# Nanobody side chains at the surface of NPr

The target, phosphocarrier protein NPr: MTPEALDSPDETGPRRSATIANRRGLHARAAAKFVKLAATFDAQVIVGHRGTEVSGLSIMGLMMLAAAPGCCIDLRASGNQAEAVLDALCDLIDRKFDED

The starting binder, a nanobody: DVQLVESGGGLVQAGGSLRLSCAASGFTHGAVYMYWGRQAPGKGREWVSGILVRSGSTAYASSVKGRFTISRDNAKNTLYLQMNNLKPEDTALYYCARLFWDGSRNDYLLYWGQGTQVTVSS

The site is mostly helical. One stretch of NPr presents Lys33, Lys36, Leu37 and Phe41; another presents the small Ala84 and Ala88, the acidic Asp87, Asp91 and Asp94, and Arg95. Numbering is sequential along each chain, with no antibody scheme.

All structures and binding effects here are inferred by computation, not observed. Each mutant is compared with the parent sequence, meaning the best design so far.

## CDR3 and the target's lysines

Problem: What does Y108V do in CDR3?

Solution: It is predicted to impair binding severely. The binder's Tyr108 lies against target Lys33, Lys36 and Leu37, whereas the mutant has no reliable bound model. Valine is probably too short to cover this surface.

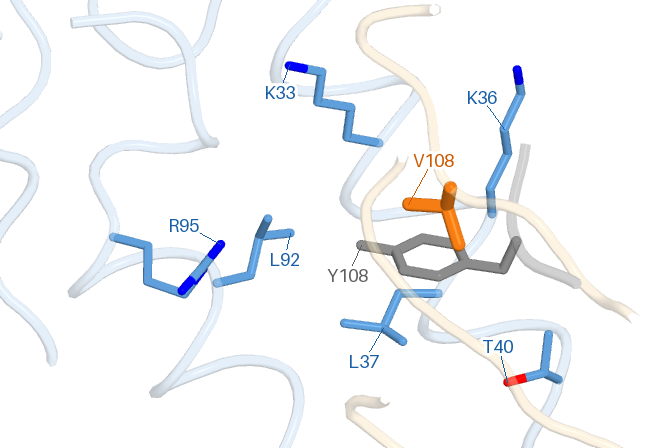
Y108V, with the old side chain gray, the new one orange and target residues blue, including Lys33, Lys36 and Leu37. Throughout, dashed lines are the polar contacts of just the one model drawn; the discussion ignores those that don't recur across predictions.

Problem: How does R54K/Y108F fare?

Solution: Predicted binding is greatly impaired. In the parent sequence, Arg54 of CDR2 forms a salt bridge with target Asp91 and touches Arg95. Lysine keeps its charge without the guanidinium group, and phenylalanine keeps the Tyr108 ring without the hydroxyl. No dependable complex emerges, and either replacement could be responsible.

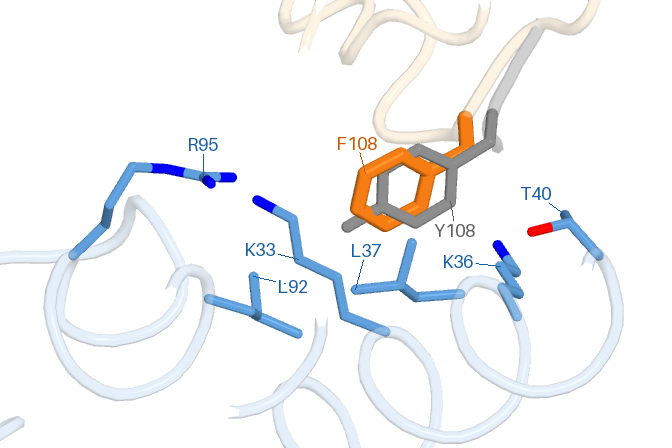
Y108F beside target Lys33, Lys36 and Leu37.

Problem: What follows from D107W in CDR3?

Solution: This mutant is expected to bind far less well. The binder's Asp107 only grazes target Lys36, so its contacts do not explain why the tryptophan version cannot be placed with confidence.

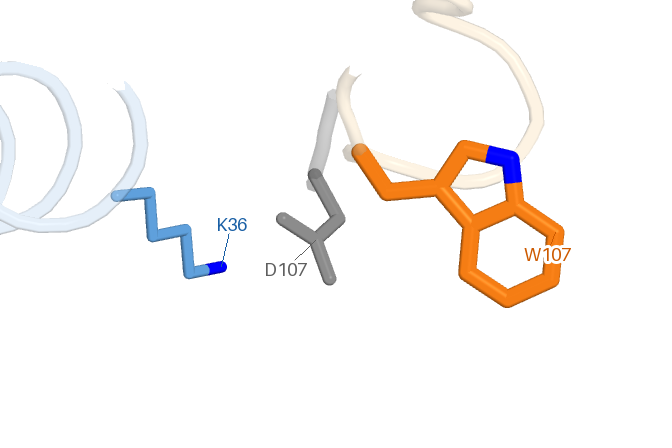
D107W near target Lys36.

Problem: What is the effect of A31P/N106D?

Solution: Predicted binding is essentially unchanged, and the parent sequence stays. Position 31 in CDR1 makes no lasting contact either way. In CDR3, Asp106 keeps the asparagine's backbone hydrogen bond to target Lys36 and adds a salt bridge to it. The cost of shedding water may offset that attraction.

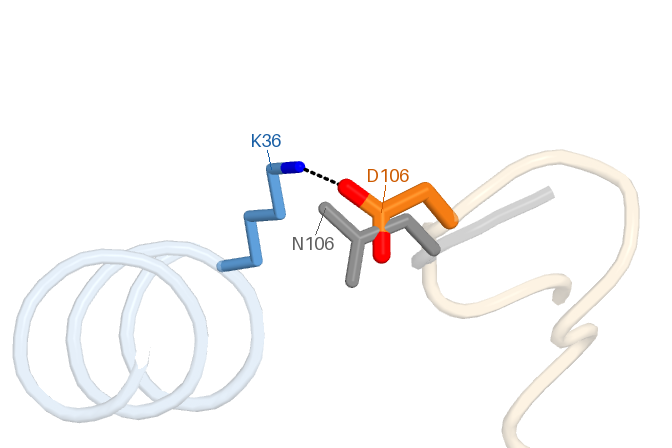
N106D with target Lys36.

## CDR2 and the acidic helix

Problem: How does L52W affect binding?

Solution: A large impairment is predicted. The binder's Leu52 rests on target Asp87, Ala88 and Asp91. Tryptophan yields no convincing bound arrangement, perhaps because its double ring is too bulky.

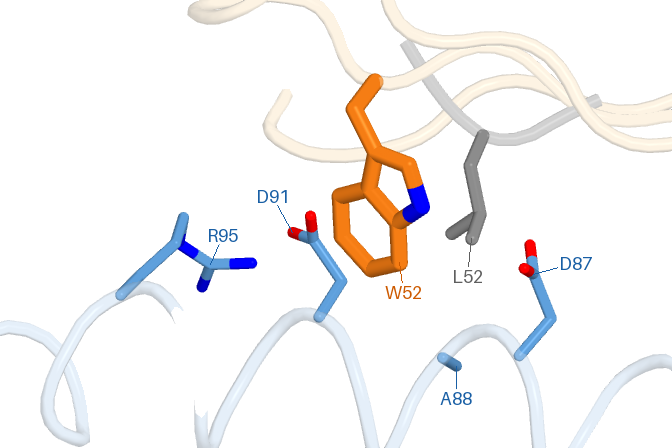
L52W beside target Asp87, Ala88 and Asp91.

Problem: What about L52H?

Solution: It is predicted to impair binding sharply. The leucine's packing gives way to an uncertain placement of the binder. A flat, polar ring seems a poor partner for the methyl group of target Ala88.

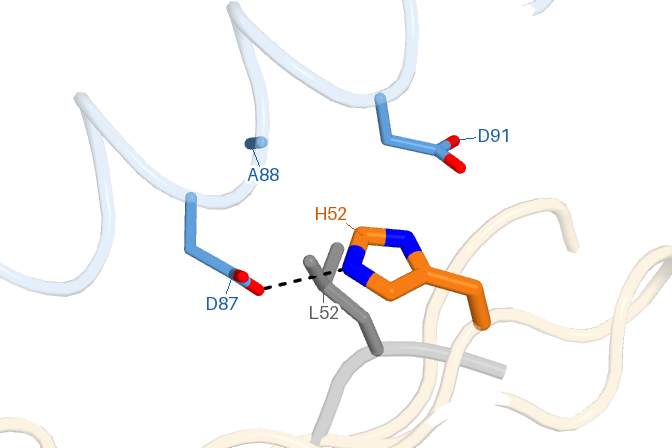
L52H facing target Asp87, Ala88 and Asp91.

Problem: And L52I?

Solution: It is predicted to improve binding greatly, and the mutant becomes the parent sequence. Ile52 touches the same target residues as leucine, while the binder's Ser57 now meets target Asp87. Branching nearer the backbone may fit this helix more closely.

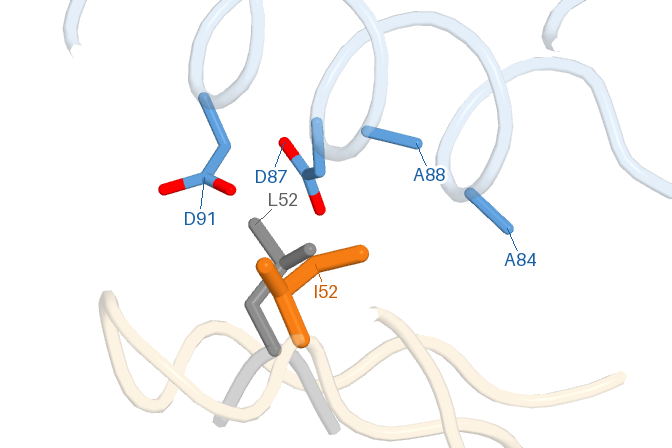
L52I with target Ala84, Asp87, Ala88 and Asp91.

Problem: What does G30S/I52L do?

Solution: Predicted binding is impaired. Position 30 in CDR1 still lacks steady contact, Leu52 retains the isoleucine's partners, and framework Trp47 gains a contact with target Asn80. The previous mutant points to leucine as the likely cause, although G30S is not tested alone.

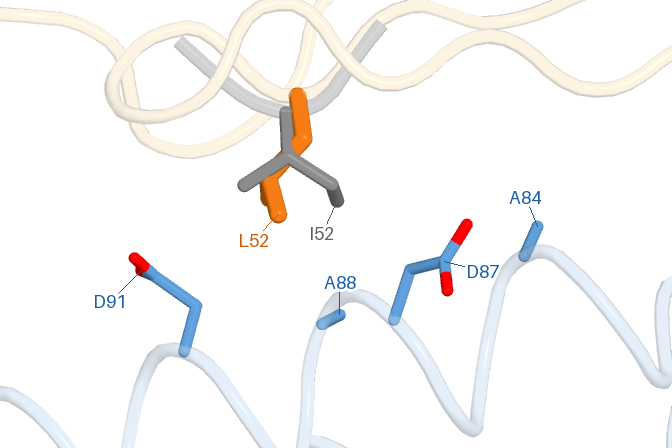
I52L against target Ala84, Asp87, Ala88 and Asp91.

## The three loops across the site

Problem: How does W101Y fare in CDR3?

Solution: The prediction is a severe impairment of binding. Like Trp101, tyrosine lies on target Lys33, and the binder's Asn106 gains a contact with target Arg29. These contacts do not explain the loss, though tryptophan's broader ring may matter.

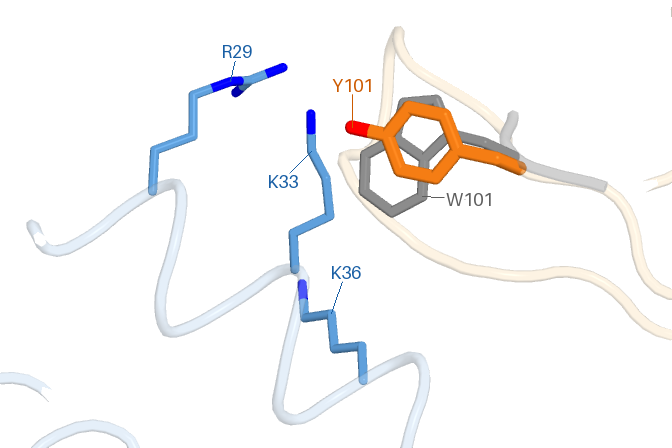
W101Y near target Arg29, Lys33 and Lys36.

Problem: What comes of S57R in CDR2?

Solution: Binding is predicted to improve, and Arg57 joins Ile52 in the parent sequence. Arginine keeps serine's contact with target Asp87 and adds a salt bridge to it. That apparently outweighs repulsion from target Arg16 nearby.

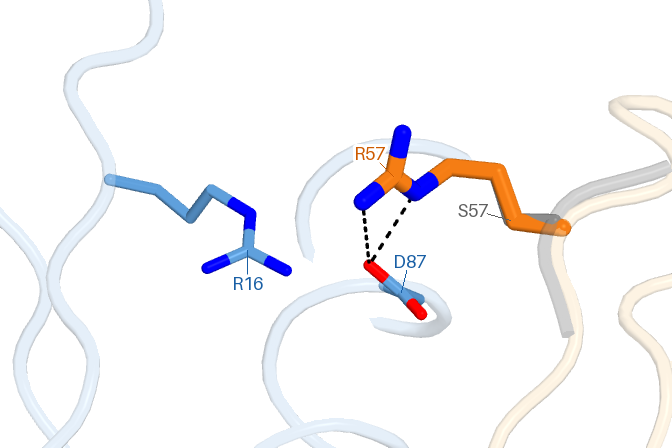
S57R with target Arg16 and Asp87.

Problem: What is the effect of T58L/D107S?

Solution: Together they are predicted to impair binding heavily. Binder position 58 in CDR2 skims target Asp87 before and after. Ser107 loses the aspartate's faint contact with target Lys36, while Tyr108 gains one with target Thr40. These small shifts neither explain the result nor single out one replacement.

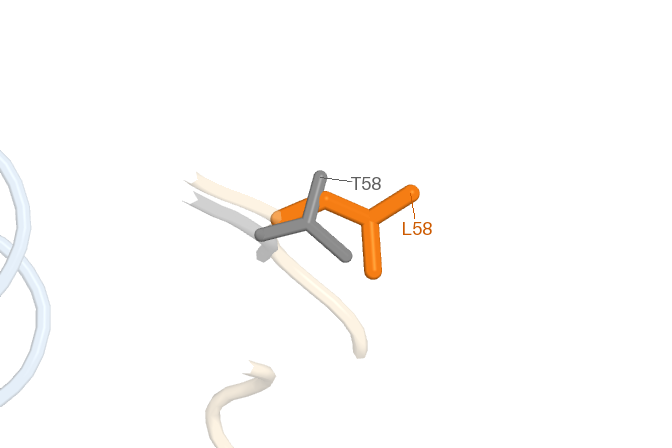
T58L, with no target residue close enough to draw.

Problem: What does V32D do in CDR1?

Solution: It is expected to impair binding. The binder's Val32 only brushes target Arg95 in this parent sequence, whereas aspartate forms a salt bridge with it. The new pair may not repay the cost of partly burying a charge.

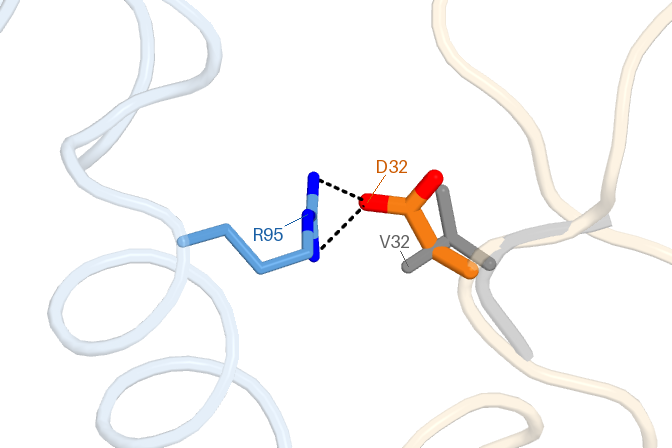
V32D beside target Arg95.

Problem: How does W101I compare?

Solution: Modelled binding is far poorer. Ile101 gives up the packing against target Lys33 and only just reaches target Arg95 and Asp98. The binder's Arg54 trades a salt bridge with target Asp94 for simple contact, and Tyr33 meets target Ala84. Taken with W101Y, this suggests a need for a large aromatic surface.

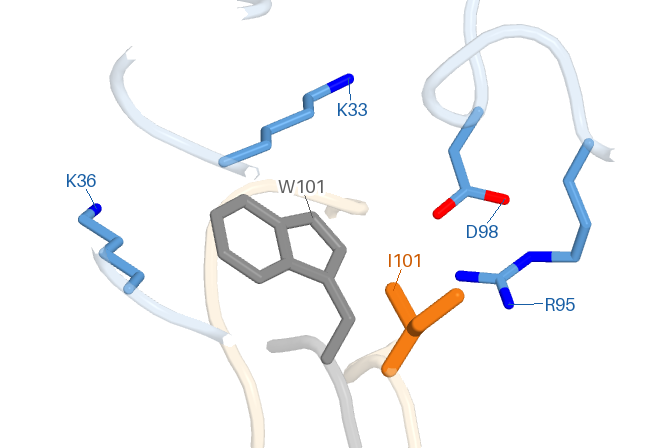
W101I with target Lys33, Lys36, Arg95 and Asp98.

Problem: What follows from Y33E in CDR1?

Solution: Binding is predicted to be strongly impaired. The binder's Tyr33 rests against target Phe41. With glutamate, the nanobody sits differently, touching target Ser58 and Met60 and hydrogen bonding to Ser58 and the backbone of Ile59 and Met60. The aromatic pairing probably helps hold the original orientation.

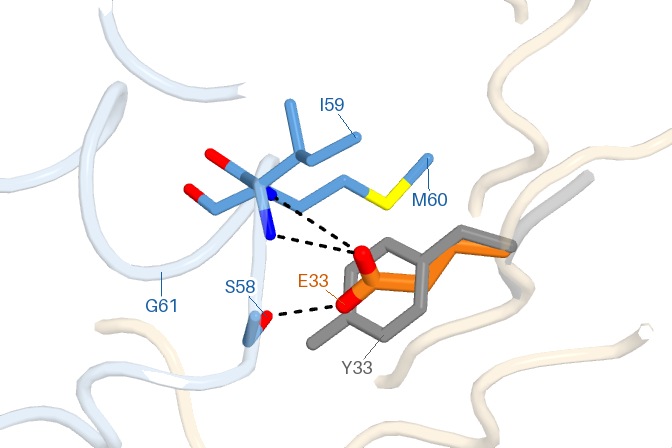
Y33E near target Ser58, Ile59 and Met60, with the old binder overlaid on the new pose.

## Around target Asp87 and Asp91

Problem: How does R57W fare?

Solution: It is predicted to impair binding greatly. Tryptophan cannot reproduce the salt bridge from binder Arg57 to target Asp87, and no trustworthy complex results. Since uncharged serine is tolerated here, bulk probably contributes.

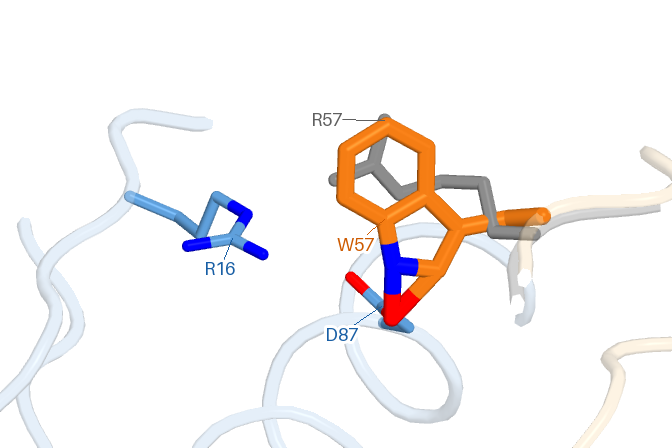
R57W near target Arg16 and Asp87.

Problem: What does I52P do?

Solution: A steep loss of binding is predicted. Pro52 still touches target Asp87 and Asp91 but leaves Ala88. The binder's Arg54 loses its salt bridges to Asp91 and Asp94, gaining a backbone hydrogen bond to Asp91. Binder Val32 and Tyr33 settle against target Arg95 and Ala84, respectively. Proline's constrained backbone may distort CDR2.

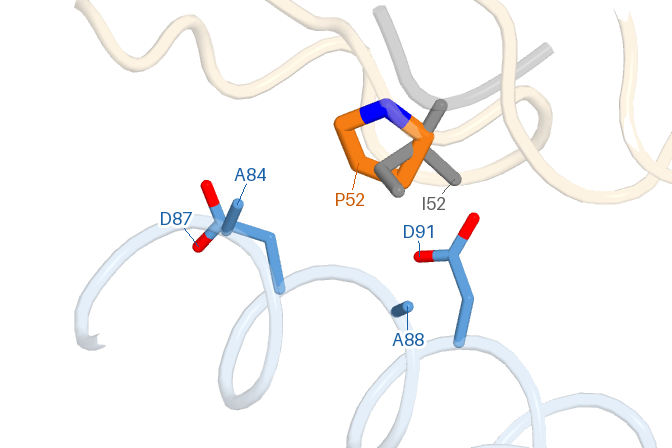
I52P beside target Ala84, Asp87, Ala88 and Asp91.

Problem: What comes of S55T/L110S?

Solution: The pair is predicted to improve binding, and both are kept. In CDR2, Thr55 presses against target Asp91, which serine hardly reaches. Position 110 in CDR3 has no stable contact in either form, and binder Arg54 comes near the similarly charged target Arg95. Threonine's extra methyl group may help, but neither replacement is tested alone.

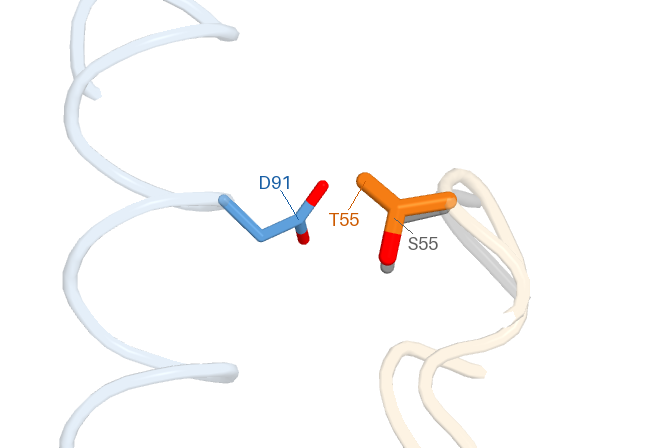
S55T with target Asp91.

## The whole interface

The best design carries L52I/S55T/S57R/L110S and is predicted to bind far better than the start, with a confidently modelled interface.

Its sequence: DVQLVESGGGLVQAGGSLRLSCAASGFTHGAVYMYWGRQAPGKGREWVSGIIVRTGRTAYASSVKGRFTISRDNAKNTLYLQMNNLKPEDTALYYCARLFWDGSRNDYLSYWGQGTQVTVSS

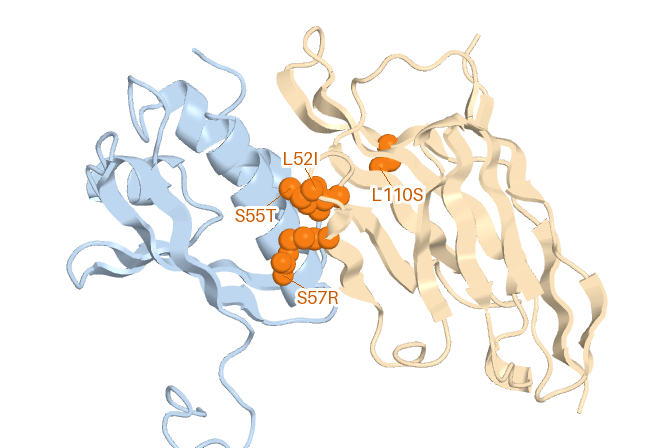
The final complex, with NPr pale blue, the binder pale orange and side chains that differ from the start as orange spheres.

On one side of the site, the predictions favor aromatic binder residues: Tyr33 on target Phe41, Trp101 on Lys33 and Lys36, and Tyr108 on those lysines and Leu37. Along the acidic helix, they favor Ile52 over target Ala88, Arg54 paired with Asp91 and Asp94, and Arg57 paired with Asp87. Thr55 against Asp91 is favored in combination with Ser110.

The predictions argue against shrinking those aromatics, placing tryptophan, histidine or proline at binder position 52, or putting tryptophan at 57 or 107. They also give little reason to add salt bridges for their own sake: the mutants with aspartate at 32 or 106 each gain one without improving predicted binding.